# Mutating a nanobody against a DUF1508 domain-containing protein

The target, a DUF1508 domain-containing protein: MSGCYEISKAKDDQFRFVLKAGNGEIILTSELYKAKASAQTGISSVQKNSLDDSKFDRLEAKNGKAYFNLKAANHQIIGTSQMYASVASRDNGIESVKKNGPTENIKDLTHVES

The starting nanobody binder, numbered sequentially along its chain: EVQLVESGGGLVQAGGSLRLSCAASGSISDFIEMGWYRQAPGKQRVVVASIFRGSPPDYSNSVKGRFTISRDNAKNTVYLQMNSLKPEDTAVYYCWLFLSGSREYWGQGTQVTVSS

Computed backbone of the complex, before any changes:
């Protein structure tokens, strides 16, 4: 199964996308965007930058769990991973984003009633 | 910037119930994880219950079957329903929220005291 992006609309009329792996697991979540076009540009940025290991920031949250950010060339965060119990599973998550990020599969859910 | 306001704590007899609420001042639609932690006197703050995006809730073994975490997307609020309370549940309960972009927030805490 190949990965997929999903764009959706939040209740405050902002937009968000997620990247899903082939098993349906959400492996990257975007920030909120005021315009749909900005979310679509964010997807293009993930597609481009997900292949570049130097764009991944490997981090630890205050609750002790590992996570990562994917960054654009301008150092803005374009997506944040799920929380992982270990560094090993976080690093597997990075490999999953590298595998799935180039996908051109995009599901537009912005017209679905909430 | 998001602020978290906890409510619903108090004094309750063993066997009783309380419902904690944590209202966020802004949208939580980009959450990665949210949940409840507690800190008993003289102990470290520990996880009680968590909601992950795309996964079922997770509970510590000490509360499993008695506590239920839930959320109301329309109100940007997370809840902890605490049933069959025991004196061991006495603690300050903290709401925790992790949003995309490495935005991490803690509430101020609400005291729960369970008398025998």
């Amino acid at each position: 199964m190949s990965g997929c992006y999903e764009i959706s609309k939040a209740k405050d009329d902002q937009f968000r996308f997620v990247l899903k792996a082939g098993n349906g697991e959400i492996i990257l979540t975007s920030e909120l965007y005021k315009a749909k076009a900005s979310a679509q540009t964010g997807i293009s940025s993930v597609q481009k930058n997900s292949l570049d290991d130097s764009k991944f920031d490997r981090l630890e949250a205050k609750n002790g769990k590992a996570y990562f950010n994917l960054k654009a060339a301008n150092h803005q965060i374009i997506g944040t991973s799920q929380m992982y119990a270990s560094v090993a599973s976080r690093d597997n998550g990075i490999e999953s984003v590298k595998k799935n990020g180039p996908t051109e599969n995009i599901k537009d859910l912005t017209h679905v009633e909430s | 910037e998001v602020q978290l306001v906890e409510s619903g704590g108090g004094l309750v007899q063993a066997g009783g119930s309380l419902r904690l609420s944590c209202a966020a001042s802004g949208s939580i639609s980009d959450f990665i994880e949210m949940g409840w932690y507690r800190q008993a006197p003289g102990k470290q703050r520990v996880v009680v219950a968590s909601i992950f995006r795309g996964s079922p809730p997770d509970y510590s073994n000490s509360v499993k079957g008695r506590f239920t975490i839930s959320r109301d997307n329309a109100k940007n609020t997370v809840y902890l329903q605490m049933n069959s309370l025991k004196p061991e549940d006495t603690a300050v309960y903290y709401c925790w929220l992790f949003l995309s972009g490495s935005r991490e927030y803690w509430g101020q805490g609400t005291q729960v005291t369970v008398s025998s």

All structures and binding outcomes here are computed rather than measured.

## F98Y

Is F98Y, in the binder's CDR3 loop, likely to harm binding?

Result: Yes, the predicted harm is large.

F98 rests against target residues Y67, T80 and M83, while the mutant cannot be placed reliably. Tyrosine adds only a hydroxyl, so this largely nonpolar patch may lack the room or a hydrogen-bond partner for it. The starting design remains the parent sequence, the best so far and the base for the next mutant.

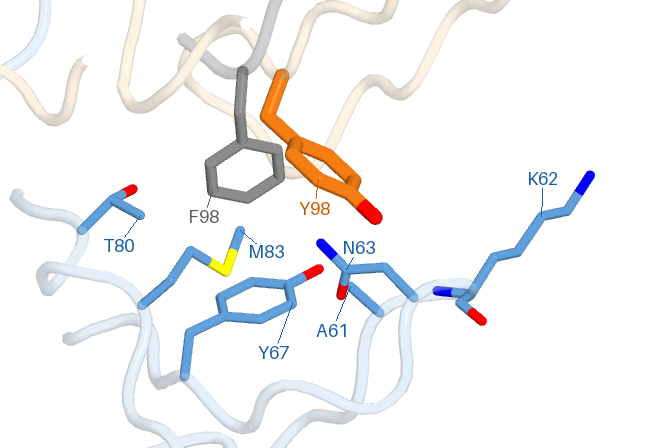
F98Y, with the old side chain gray, the new one orange, and target residues including Y67, T80 and M83 blue. Here and below, any dashes link polar atoms that lie close in one sampled model; the text goes by what most predictions agree on, which may be fewer bonds.

## F98L

In which direction does F98L push binding?

Result: Sharply downward, by prediction.

Leucine keeps this CDR3 position hydrophobic, yet no convincing complex emerges. Target Y67, T80 and M83 probably suit a broad, flat ring better than a smaller, branched side chain. F98 stays.

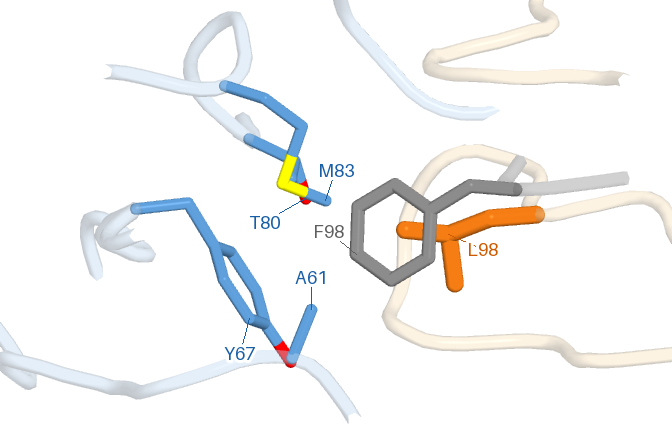
F98L beside target A61, Y67, T80 and M83.

## S55R

What would you expect from S55R in CDR2?

Result: Expect stronger binding, probably.

Serine has no lasting contact with the target. The longer arginine just grazes target Q82 and M83, and binder I32 gains packing against target S81. Extra reach may help, though such light contacts hardly explain the gain. S55R joins the parent sequence.

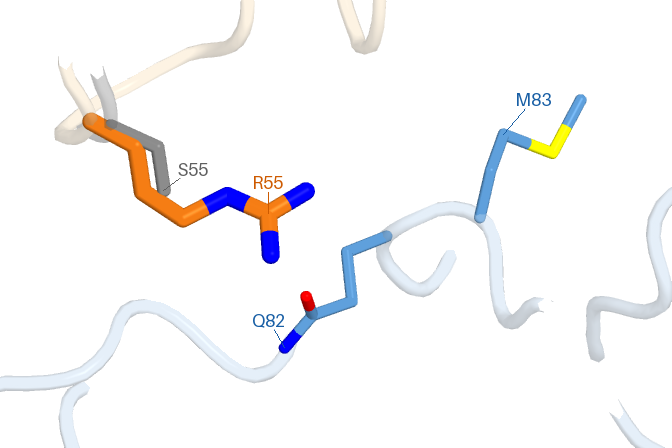
S55R beside target Q82 and M83.

## S29K, R53L and F98A

Are S29K in CDR1, R53L in CDR2 and F98A in CDR3 likely to be harmful together?

Result: Yes, predicted binding is far weaker.

In the parent sequence, S29 hydrogen-bonds through its backbone to target R16 and touches target L32. Binder R53 lies against target I26 and the similarly charged R16. The mutant has no dependable bound arrangement. Losing the F98 ring is a plausible cause, but the effects cannot be separated, and all three mutations are dropped.

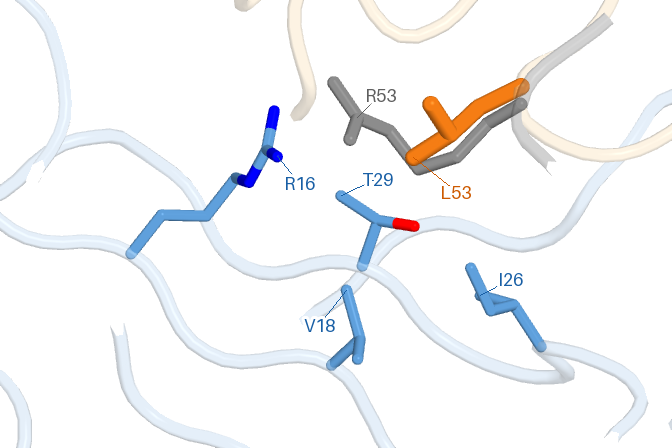
R53L beside target R16, V18, I26 and T29.

## E104P

Which way does E104P, in CDR3, move binding?

Result: Steeply downward, according to the prediction.

E104 sits against target A61 and K62 and hydrogen-bonds to the K62 backbone. With proline, the binder's placement becomes uncertain. Proline lacks both a polar side chain and a backbone NH, and its rigid ring may also distort CDR3. E104 is retained.

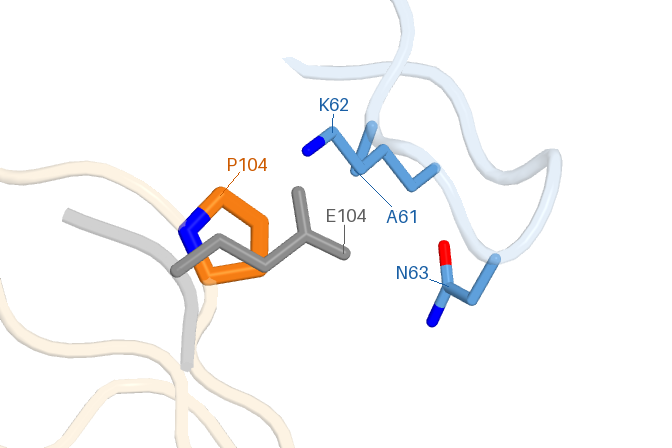
E104P laid onto the parent sequence's pose, near target A61, K62 and N63.

## D30N, F52R and S102G

What should happen with D30N in CDR1, F52R in CDR2 and S102G in CDR3?

Result: Expect binding to strengthen.

Like aspartate, N30 contacts target L32, but it adds a hydrogen bond to target E31, whose negative charge plausibly favors a neutral neighbor. Binder position 52 trades a glancing contact with target K65 for equally faint ones with Q82 and M83. G102 gives up serine's hydrogen bonds to target Y67 and N69 and only skims the surface.

Elsewhere, binder R55 gains a salt bridge to target E25, and binder W106 meets target N63. All three mutations carry forward, with the credit unassigned.

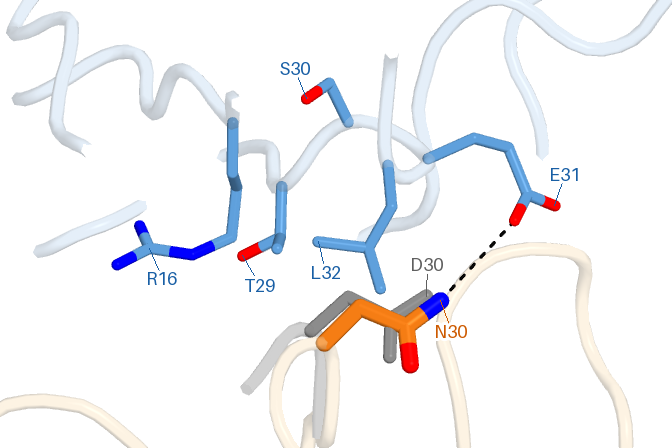
D30N beside target R16, T29, S30, E31 and L32.

## G102Q

Is G102Q, in CDR3, likely to hurt binding?

Result: Yes, the computed loss is large.

Glycine lightly brushes target Y67, N69 and T80, whereas glutamine presses against target L59 and Y67. Those contacts do not explain the loss. The loop may need a small residue here, such as glycine or the original serine. G102 stays.

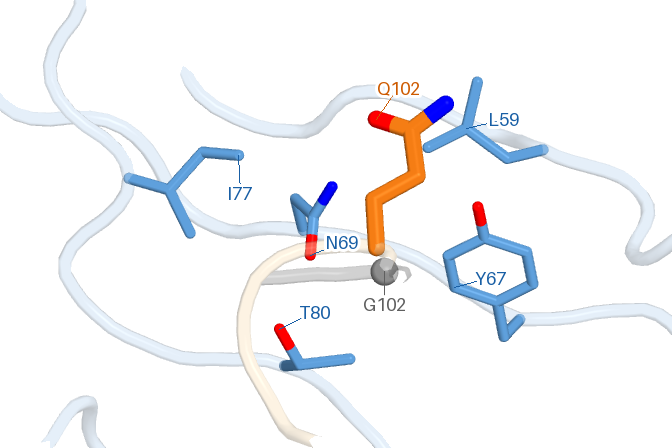
G102Q beside target L59, Y67, N69, I77 and T80.

## F98M

In which direction does F98M, in CDR3, shift binding?

Result: Downward, by prediction.

Methionine preserves phenylalanine's contacts with target Y67 and M83, but M83 loses its contact with binder W96 and gains one with binder I32. A flexible hydrophobic chain seems to be only a partial substitute for the ring. The parent sequence keeps F98.

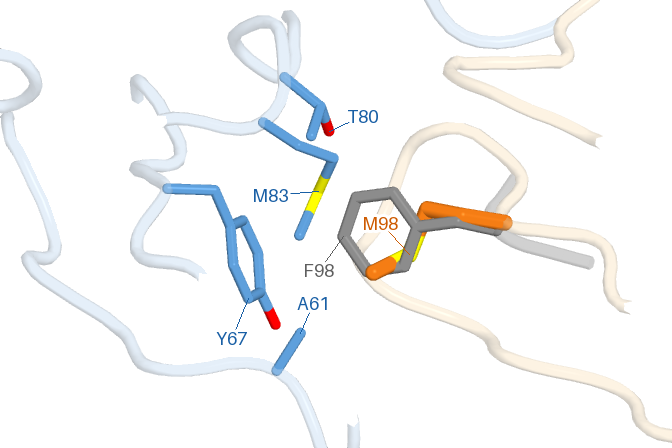
F98M beside target A61, Y67, T80 and M83.

## S100T

What would you expect if CDR3 received S100T?

Result: Expect tighter binding, probably.

Serine hydrogen-bonds to the backbone of target T29 and S30. Threonine instead nestles against T29 and hydrogen-bonds to target E31. Binder N30 gains hydrogen bonds to target R16 and the S30 backbone, while binder F98 reaches target A61. Adding a methyl while keeping the hydroxyl may seat the loops more snugly. S100T enters the parent sequence.

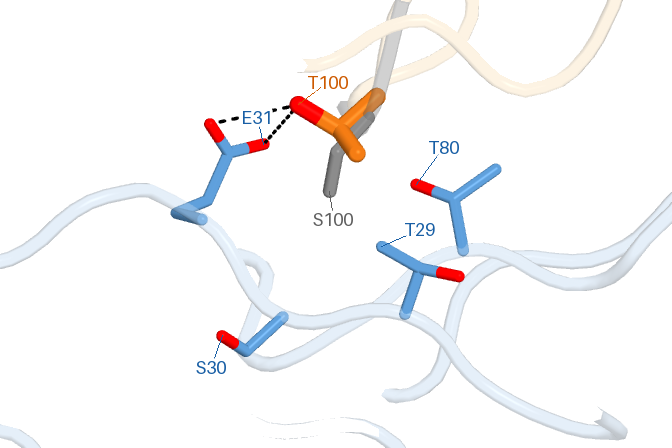
S100T beside target T29, S30, E31 and T80.

## E33K

Is E33K, in CDR1, likely to damage binding?

Result: Yes, severe damage is predicted.

E33 forms a salt bridge with target K65, and the mutant finds no trustworthy fit. Reversing the charge would bring two lysines together, probably turning attraction into repulsion. E33 remains.

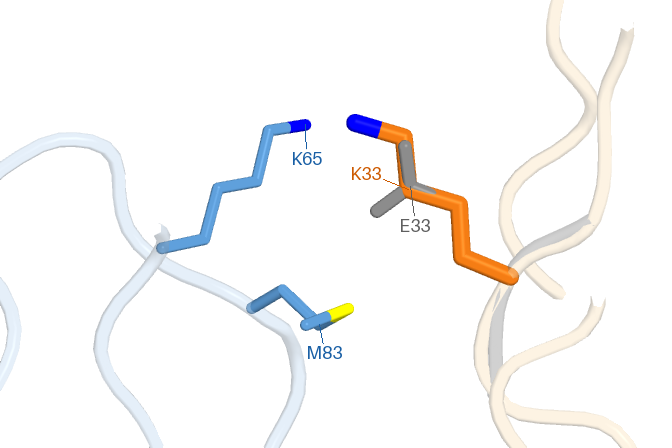
E33K laid onto the parent sequence's pose, near target K65 and M83.

## R53I, F98I and T100V

Where do R53I in CDR2, plus F98I and T100V in CDR3, take binding?

Result: Far downward, as modelled.

I53 exchanges arginine's packing against target R16 and I26 for a backbone hydrogen bond to target Q82. I98 holds target M83 but loses A61 and Y67. V100 touches target T29, S30, E31 and T80, but has no hydroxyl to bond with E31. Binder N30 and R52 also lose hydrogen bonds. Any of these changes could contribute, and none of the mutations is kept.

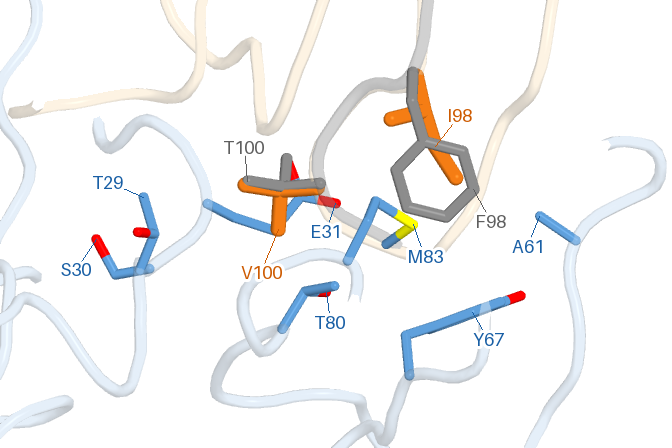
T100V and F98I with target residues including T29, E31, Y67 and M83.

## R103W

What would R103W, in CDR3, do to binding?

Result: Expect it to weaken.

Arginine makes a salt bridge with target E31, whereas tryptophan finds no consistent partner. Despite some new packing elsewhere, binder R52 loses a hydrogen bond to target Q82, and binder F98 loses target A61. Pairing charges with E31 appears more useful than aromatic bulk, so R103 stays.

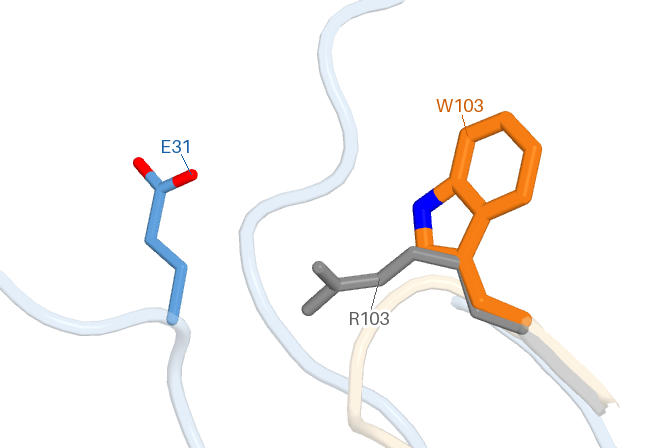
R103W beside target E31.

## F98G

Is F98G, in CDR3, likely to be harmful?

Result: Yes, predicted binding falls dramatically.

Glycine removes the whole side chain that lies against target A61, Y67 and M83, and the complex is no longer well defined. An empty space and a looser backbone are both plausible causes. The parent sequence is unchanged.

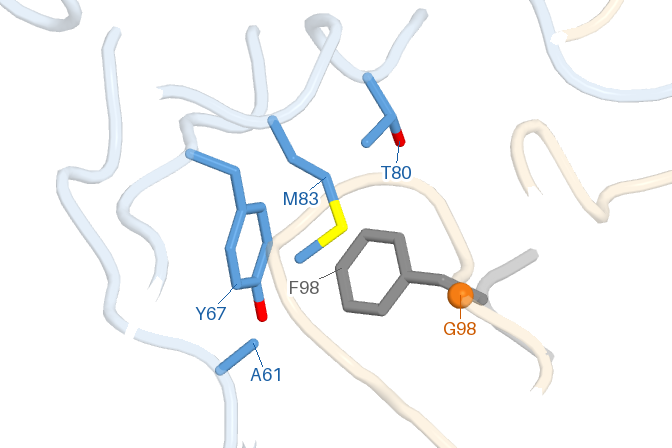
F98G laid onto the parent sequence's pose, near target A61, Y67, T80 and M83.

## R52I

Which way does R52I, in CDR2, push binding?

Result: Downward, the prediction says.

Arginine hydrogen-bonds to target Q82, while isoleucine makes no stable contact. Binder R55 takes over bonding to Q82, but binder E104 and W106 lose their packing against target A61 and N63, respectively. A branched, nonpolar residue may be a poor match for these polar surroundings. R52 is retained.

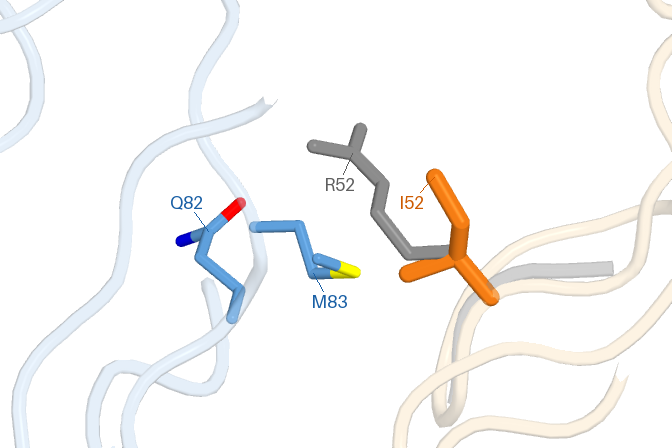
R52I beside target Q82 and M83.

## R53Y, F98L and G101N

What would you expect from R53Y in CDR2 combined with F98L and G101N in CDR3?

Result: Expect much weaker binding.

In the parent sequence, R53 leans on target R16 and I26, and the G101 backbone hydrogen-bonds to target E31 and T80. The mutant yields no credible bound structure. F98L was very damaging alone in the starting design and could account for this, leaving the other two mutations unjudged. All three are discarded.

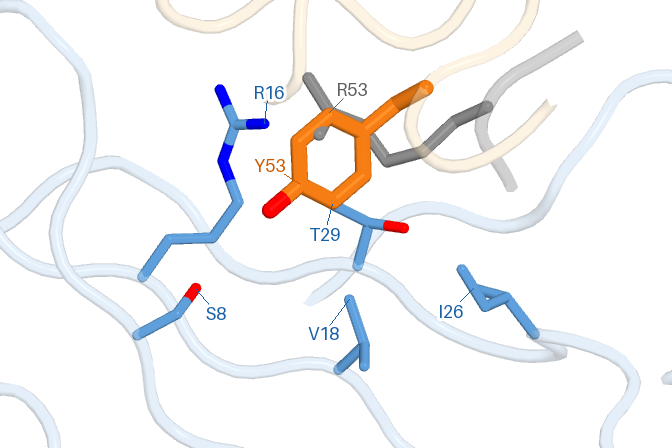
R53Y beside target S8, R16, V18, I26 and T29.

## R52K

Is R52K, in CDR2, likely to harm binding?

Result: No, it is predicted to be about neutral.

Lysine loses arginine's hydrogen bond to target Q82 and sits near the positive target K65, at little apparent cost. That bond therefore seems dispensable. Given isoleucine's poorer showing, length and polarity may matter more. With no clear gain, R52 stays.

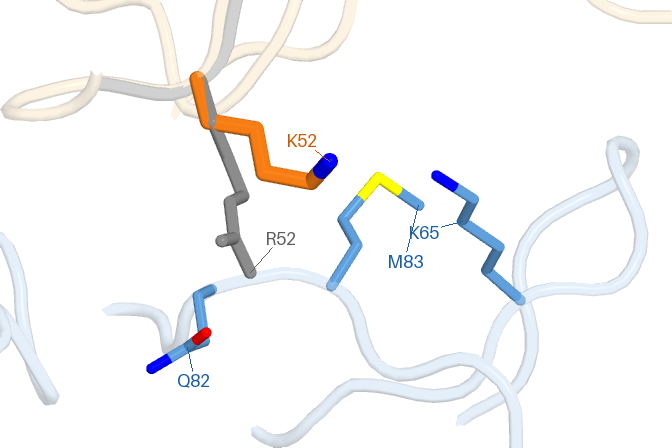
R52K beside target K65, Q82 and M83.

## What this target wants from a binder

The best design carries D30N, F52R, S55R, S100T and S102G, and is predicted to bind far better than the starting nanobody.

Its sequence: EVQLVESGGGLVQAGGSLRLSCAASGSISNFIEMGWYRQAPGKQRVVVASIRRGRPPDYSNSVKGRFTISRDNAKNTVYLQMNSLKPEDTAVYYCWLFLTGGREYWGQGTQVTVSS

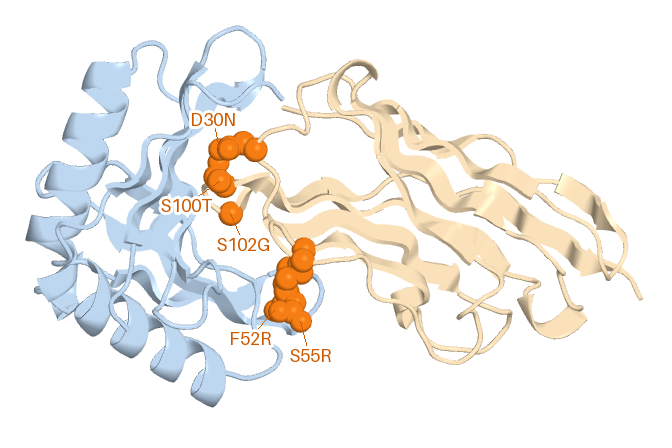
The final complex, with the target pale blue, the binder pale orange, and side chains that differ from the start as orange spheres.

The predictions most consistently favor phenylalanine at binder position 98, against target A61, Y67 and M83. Every replacement fares worse, with methionine the least costly. They also favor complementary charges, with binder E33 facing target K65, R103 facing target E31, and R55 facing target E25.

In CDR3, the preference is for threonine at 100, offering both packing and a hydrogen bond, a small residue at 102, and glutamate over proline at 104. In CDR2, position 52 suits a long, positive side chain, either arginine or lysine. Binder N30 hydrogen-bonds to target R16 and S30, though its benefit is never isolated.

The changes to avoid, by these predictions, are altering the ring at 98, reversing the charge at 33, placing glutamine at 102 or proline at 104, and swapping the arginines at 52 and 103 for hydrophobic residues.